Q: The target is a type II toxin-antitoxin system HicB family antitoxin from Brachyspira: MNKKFFAYIEYDKETDVYVGYIPSIAGAHTQADTLEELYIKLKEVLDLCLEEMDSDEINTIPEFVKIEEIELV

The starting minibinder is: DERSDAEIKAIRKLKRILRILSILFDTARYIFRRAENIERRGEDPRDDPIIRFALEMIKVLTKKLRKAIKAFEQ

Folding the sequences together gives this model.
Amino acid sequence: MNKKFFAYIEYDKETDVYVGYIPSIAGAHTQADTLEELYIKLKEVLDLCLEEMDSDEINTIPEFVKIEEIELV
Amino acid sequence: DERSDAEIKAIRKLKRILRILSILFDTARYIFRRAENIERRGEDPRDDPIIRFALEMIKVLTKKLRKAIKAFEQ
Repeated sequence: MNKKFFAYIEYDKETDVYVGYIPSIAGAHTQADTLEELYIKLKEVLDLCLEEMDSDEINTIPEFVKIEEIELV
Repeated sequence: DERSDAEIKAIRKLKRILRILSILFDTARYIFRRAENIERRGEDPRDDPIIRFALEMIKVLTKKLRKAIKAFEQ
């Protein structure tokens, strides 16, 4: 299995925190006051999520391909 | 002051319970604050993908908490 996972990271202006989640892993979500803290917490919650998965579930994790910018006219 | 092996194991299990609870409360608190802001805009929090993802973390944490409590009670 690939040891790399990709997180989508946003700044939530209304709550004044950074939010991160890994779309390929259900429940891999956290928030933090800084990006540095967010990275640490993302690794922790990812580890917790993977612990609950068996090998069949891990094998069904979608493979990352790309992130694409799409503009509308 | 010498602690038995059983006391050391019990303390470690309790620390795990407390860490899981900490993450659970942080996640629930964030969900609540985000949902309040969505409602203030006149929108439905149930349609928010961030809240849906965070609720999945709640499910994971709830399962782990039950297991940690069971391990501590043994």

A: Every structure and binding verdict here is a computed prediction, not a measurement.

Q: The starting design has no reliable docked position, so F53, on its second helix, has no assignable contacts. Would F53R count as an affinity-maturing swap?

A: Yes, predicted affinity rises sharply, and this mutant becomes the reference, the best design so far and the base for further swaps. R53 forms a salt bridge with target E10 and rests against target Y21. Pairing charges beside an aromatic ring probably anchors the binder.

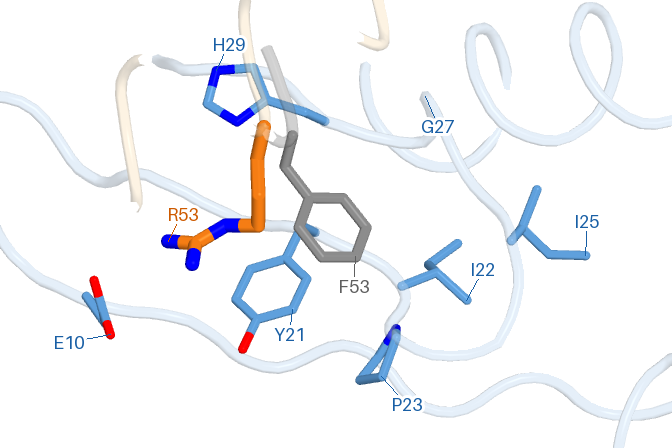
F53R near target E10, Y21 and H29, with the old side chain gray, the new one orange and target residues blue. Only one of the repeated predictions is pictured each time, with dashes for its possible hydrogen bonds; a bond that most other predictions lack is treated as absent in the text.

Q: Binder R34, on the first helix, makes a salt bridge with target D12. Is R34H a stronger binder than the reference?

A: No, it is predicted to be far weaker, with no dependable placement on the target. Histidine is shorter and mostly uncharged, so it likely cannot replace the bridge.

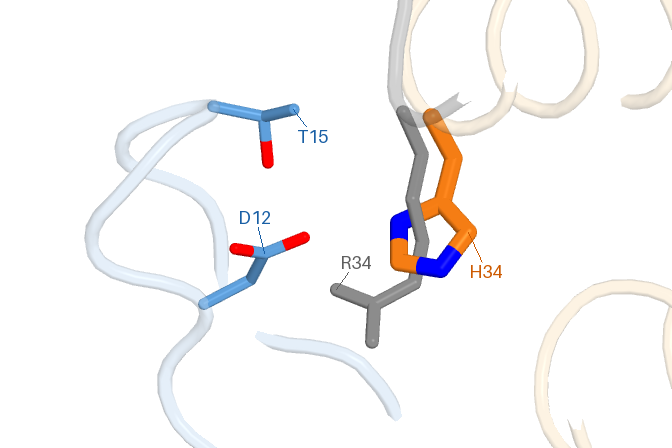
R34H beside target D12 and T15.

Q: Binder M57, on the second helix, lies against target G27 and H29. Is M57N a gain, a loss or neutral for binding?

A: A predicted loss. N57 still touches both residues and hydrogen bonds to their backbone, while binder V60 shifts from target C49 to G27. The new bonds may not repay the cost of taking a polar amide out of water.

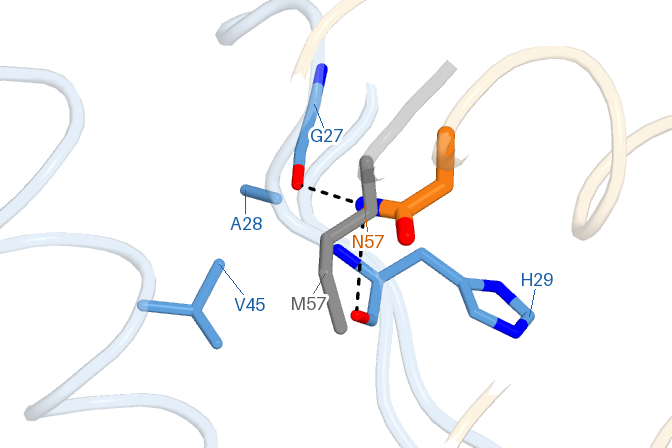
M57N with target G27, H29 and V45.

Q: Binder R19, on the first helix, leans on target E44 and pairs with its charge. In what direction, if any, would R19L move binding?

A: Predicted binding stays put, and so does the reference. L19 only grazes E44, and binder I23 moves from target E44 to V45. This salt bridge appears dispensable.

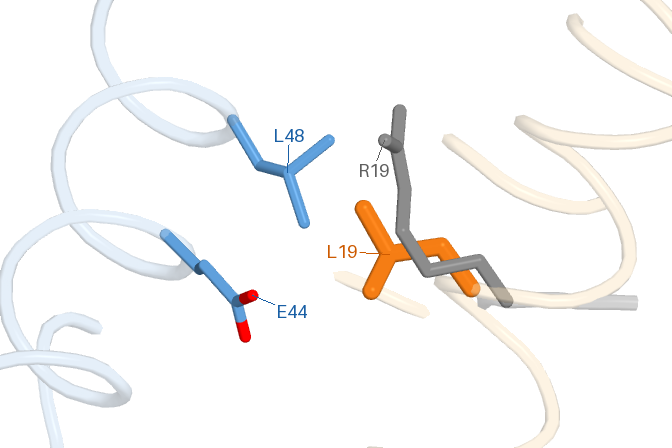
R19L near target E44 and L48.

Q: Binder R53 bridges to target E10 and touches Y21. Does R53K compromise recognition of the target?

A: Yes, severely, in the prediction. K53 contacts target Y21 and H29 but misses E10, and the backbone of binder D26 gains a hydrogen bond to target Q31. Positive charge alone seems insufficient without arginine's longer reach and broad tip.

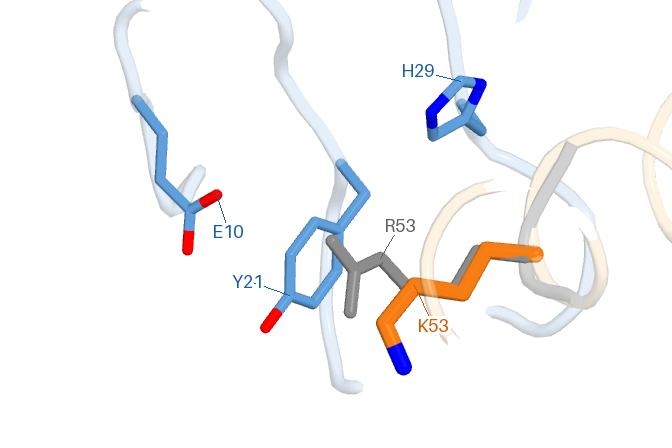
R53K among target E10, Y21 and H29.

Q: Binder D26, on the first helix, brushes target Q31 and K41, while K67, on the second, bridges to target E52. Would D26G+K67R mature affinity?

A: No, it erodes predicted affinity. The G26 backbone bonds to Q31, R67 keeps the bridge with less packing, and binder M57 leaves target H29. Glycine may loosen the helix, but neither swap can be blamed alone.

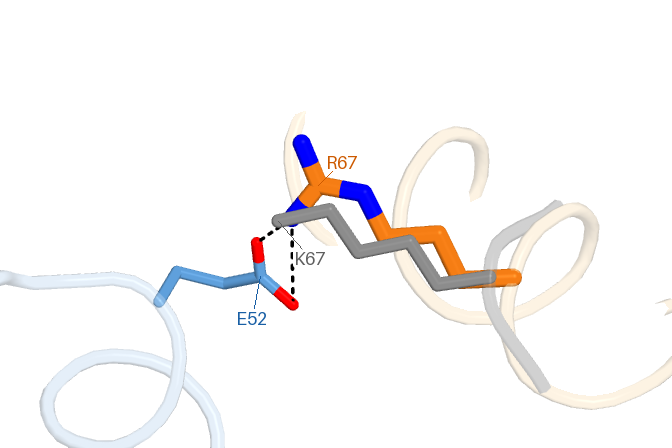
K67R beside target E52.

Q: On the second helix, binder R53 holds target E10 and Y21, and binder E56 skims target G27. Does R53M+E56Y bind more strongly than the reference?

A: No, it is modelled as much weaker and finds no convincing docked position. Losing the E10 bridge is a plausible cause, though the tyrosine may contribute.

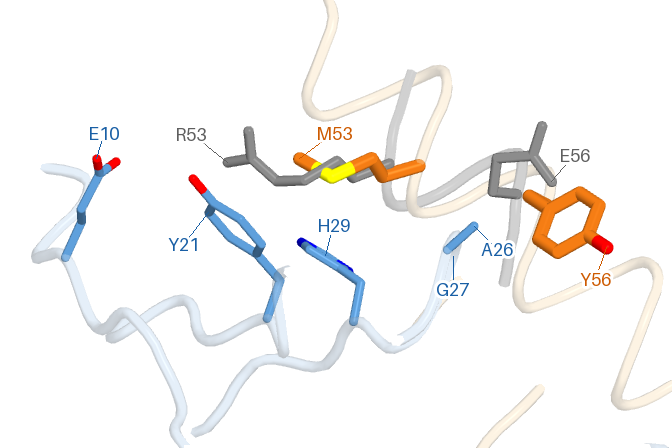
R53M+E56Y near target E10, Y21, A26 and G27.

Q: Binder K64, on the second helix, lies along target L48, E51 and E52, bridging to both glutamates. How would you label K64M: gain, loss or neutral?

A: A loss in computed binding. M64 keeps contact with L48 and E52 but forms neither bridge, and binder V60 loses target C49. This acidic patch probably wants a positive charge as well as a long side chain.

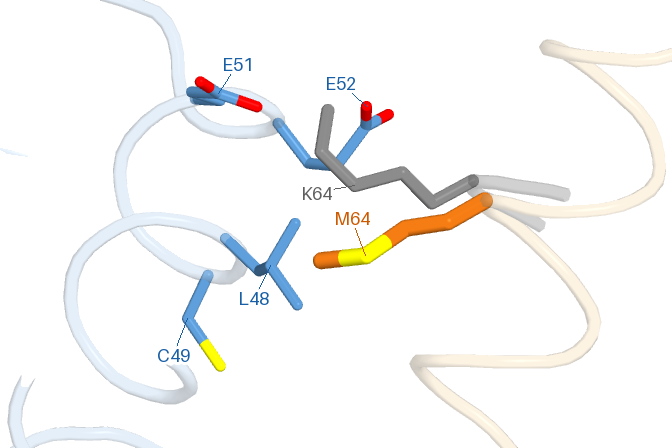
K64M with target L48, C49, E51 and E52.

Q: Binder Y30, on the first helix, hydrogen bonds to target D12 and nestles against T15, V17, V19 and Q31. Which way, if any, would Y30T move binding?

A: Steeply downward, by prediction, leaving no trustworthy arrangement of the complex. Threonine has a hydroxyl too, but is presumably too small to cover that surface and reach D12.

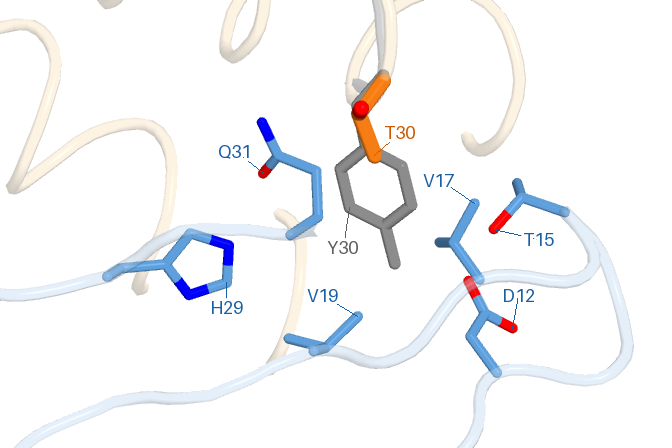
Y30T among target D12, T15, V17, V19 and Q31.

Q: Binder R19 pairs with target E44, and binder K64 with target E51 and E52. Does R19K+K64W compromise recognition?

A: Yes, predicted recognition suffers. K19 touches E44 without a bridge, and W64 covers target L48, C49 and E52. The swaps are not separated, but as with K64M, nonpolar contact seems a poor substitute for charge at 64.

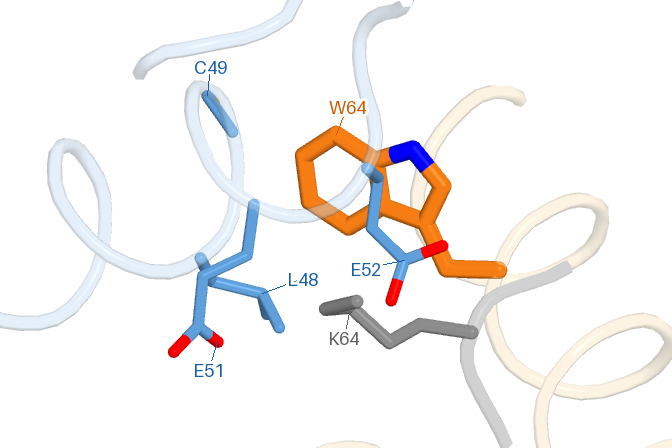
K64W beside target L48, C49, E51 and E52.

Q: On the first helix, binder R16 and R19 bridge to target E51 and E44, respectively. Would R16F+R19A be affinity-maturing?

A: No, predicted affinity stays flat, and the reference stands. F16 meets target L48 and E51, A19 hardly reaches L48, and binder K64 loses E51. New packing, including binder I20 on target L48 and binder I23 on target V45, may offset the lost bridges.

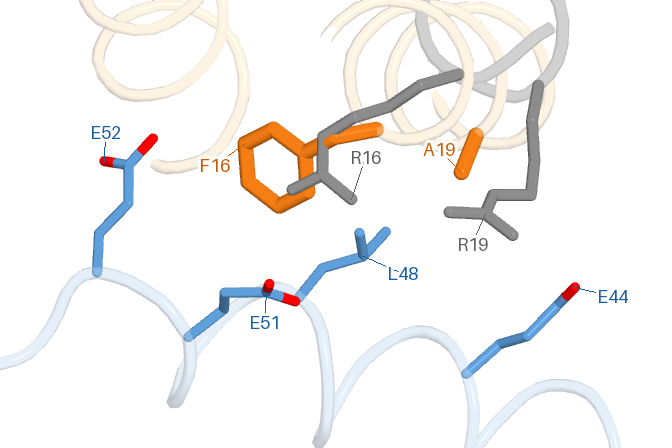
R16F+R19A near target E44, L48, E51 and E52.

Q: With binder R19 paired to target E44 in the reference, is R19Y a stronger binder?

A: No, it is predicted to be equivalent and is not kept. Y19 only brushes target E44 and L48, while binder K64 gains a hydrogen bond to the L48 backbone. Position 19 again looks tolerant.

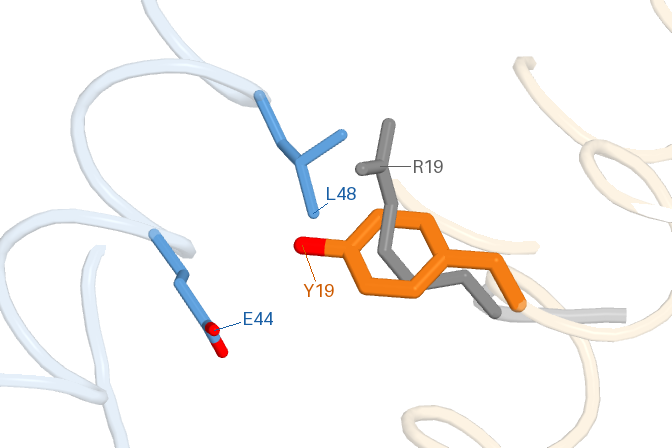
R19Y beside target E44 and L48.

Q: Binder T27, on the first helix, lightly touches target H29 and Q31. Is T27H a gain, a loss or neutral?

A: Neutral for predicted binding, so threonine stays. H27 bonds to the backbone of target H29 and rests on target T30, but binder A54 and M57 both lose H29. The gains and losses may cancel.

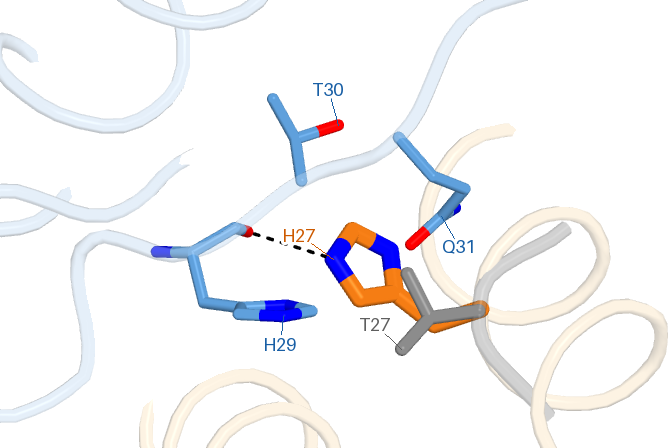
T27H with target H29, T30 and Q31.

Q: Binder D26 skims target Q31 and K41, and N37, farther along the same helix, contacts target E14. Where would D26W+N37Y take binding?

A: Downward, in the prediction. W26 lies against K41 and Y37 against E14. The contacts do not explain the drop or show which swap causes it.

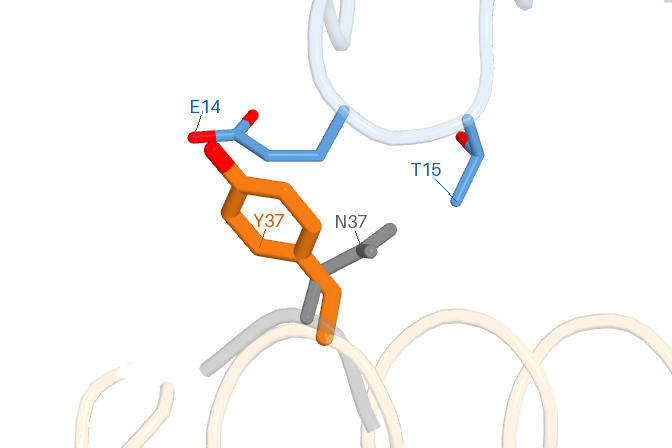
N37Y near target E14 and T15.

Q: Binder R33, on the first helix, rests on target T15, and binder R53 engages target E10 and Y21. Does R33T+R53L compromise recognition?

A: Yes, recognition is expected to weaken. T33 still touches T15, while L53 meets target Y21 and H29 without bridging to E10. That missing bridge fits the other replacements of R53, although R33T may share responsibility.

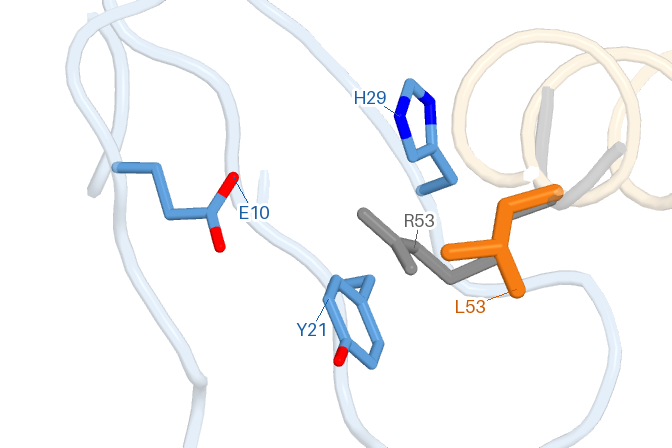
R53L among target E10, Y21 and H29.

Q: On the second helix, binder I50 grazes target E10, V19 and H29, and binder K67 bridges to target E52. Would I50N+K67A mature affinity?

A: No, computed affinity is about level, so the reference holds. N50 hydrogen bonds to E10, A67 has no lasting contact, and binder R53 loses its E10 bridge. N50 may compensate by engaging that glutamate itself.

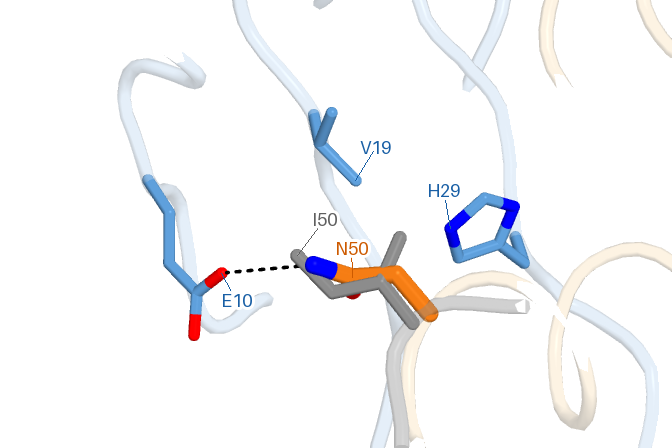
I50N beside target E10, V19 and H29.

Q: Binder R16 forms a salt bridge with target E51. Is R16K a stronger binder than the reference?

A: Yes, it is predicted to be stronger and becomes the new reference. K16 keeps the bridge, and binder I20, I23 and V60 gain contact with target L48, V45 and G27, respectively. The slimmer lysine may let neighboring nonpolar side chains settle closer.

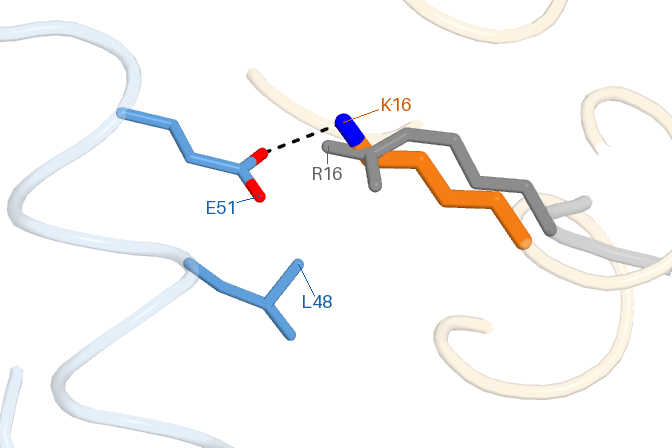
R16K near target L48 and E51.

Q: Binder K64 lies on target L48 and bridges to E51 and E52, and binder K67 also pairs with E52. Is K64R+K67A a gain, a loss or neutral?

A: A predicted gain, and both swaps join the reference. R64 retains the packing and both bridges, while A67 makes no steady contact. Binder V60 and K63 now meet target E52, and binder L61 meets target V45, though packing on target E44 recedes. The second helix may seat better, but neither swap earns the credit alone.

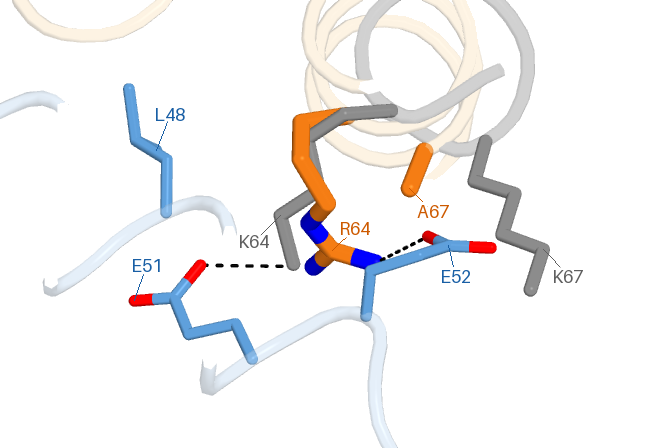
K64R+K67A with target L48, E51 and E52.

Q: On the second helix, binder E56 brushes target A26 and G27, and binder K63 touches target E52. In what direction would E56Q+K63R move binding?

A: Neither way to speak of, by prediction, so the swaps are not kept. Q56 rests on A26, and R63 adds a bridge to E52. Since binder R64 already pairs with that glutamate, another partner may add little.

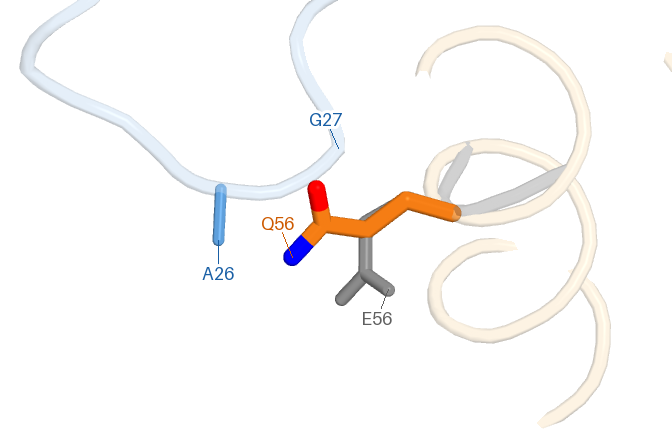
E56Q beside target A26 and G27.

Q: Which design comes out best overall?

A: The one carrying R16K+F53R+K64R+K67A, which is predicted to bind far better than the start and has a confidently modelled interface: DERSDAEIKAIRKLKKILRILSILFDTARYIFRRAENIERRGEDPRDDPIIRRALEMIKVLTKRLRAAIKAFEQ

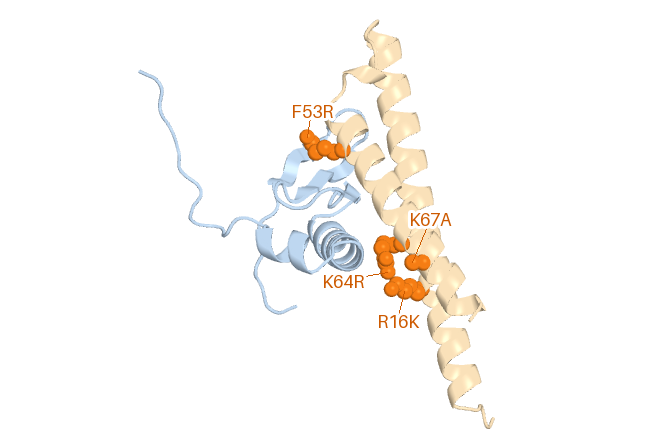
The whole final complex, with the target pale blue, the binder pale orange and side chains that differ from the start as orange spheres.

Q: What does this target want from a binder?

A: The predictions favor well-placed positive charges around a nonpolar center. Against the target's strands, they favor binder R53 for target E10 and Y21, binder R34 for target D12, and binder Y30 to bond with D12 and cover target V17 and V19. Against the target's helical face, they favor a long, positive side chain at binder position 64 for target E51 and E52, best as arginine alongside A67, and lysine over arginine at 16. In between, binder I20, I23, M57, V60 and L61 supply nonpolar contact with target G27, H29, V45, L48 and C49.

The predictions argue against shrinking binder Y30 to threonine, putting histidine at 34 or asparagine at 57, removing the charge at 64, or replacing R53, even with lysine. Binder position 19 is forgiving, and an extra hydrogen bond or salt bridge does not by itself promise better predicted binding.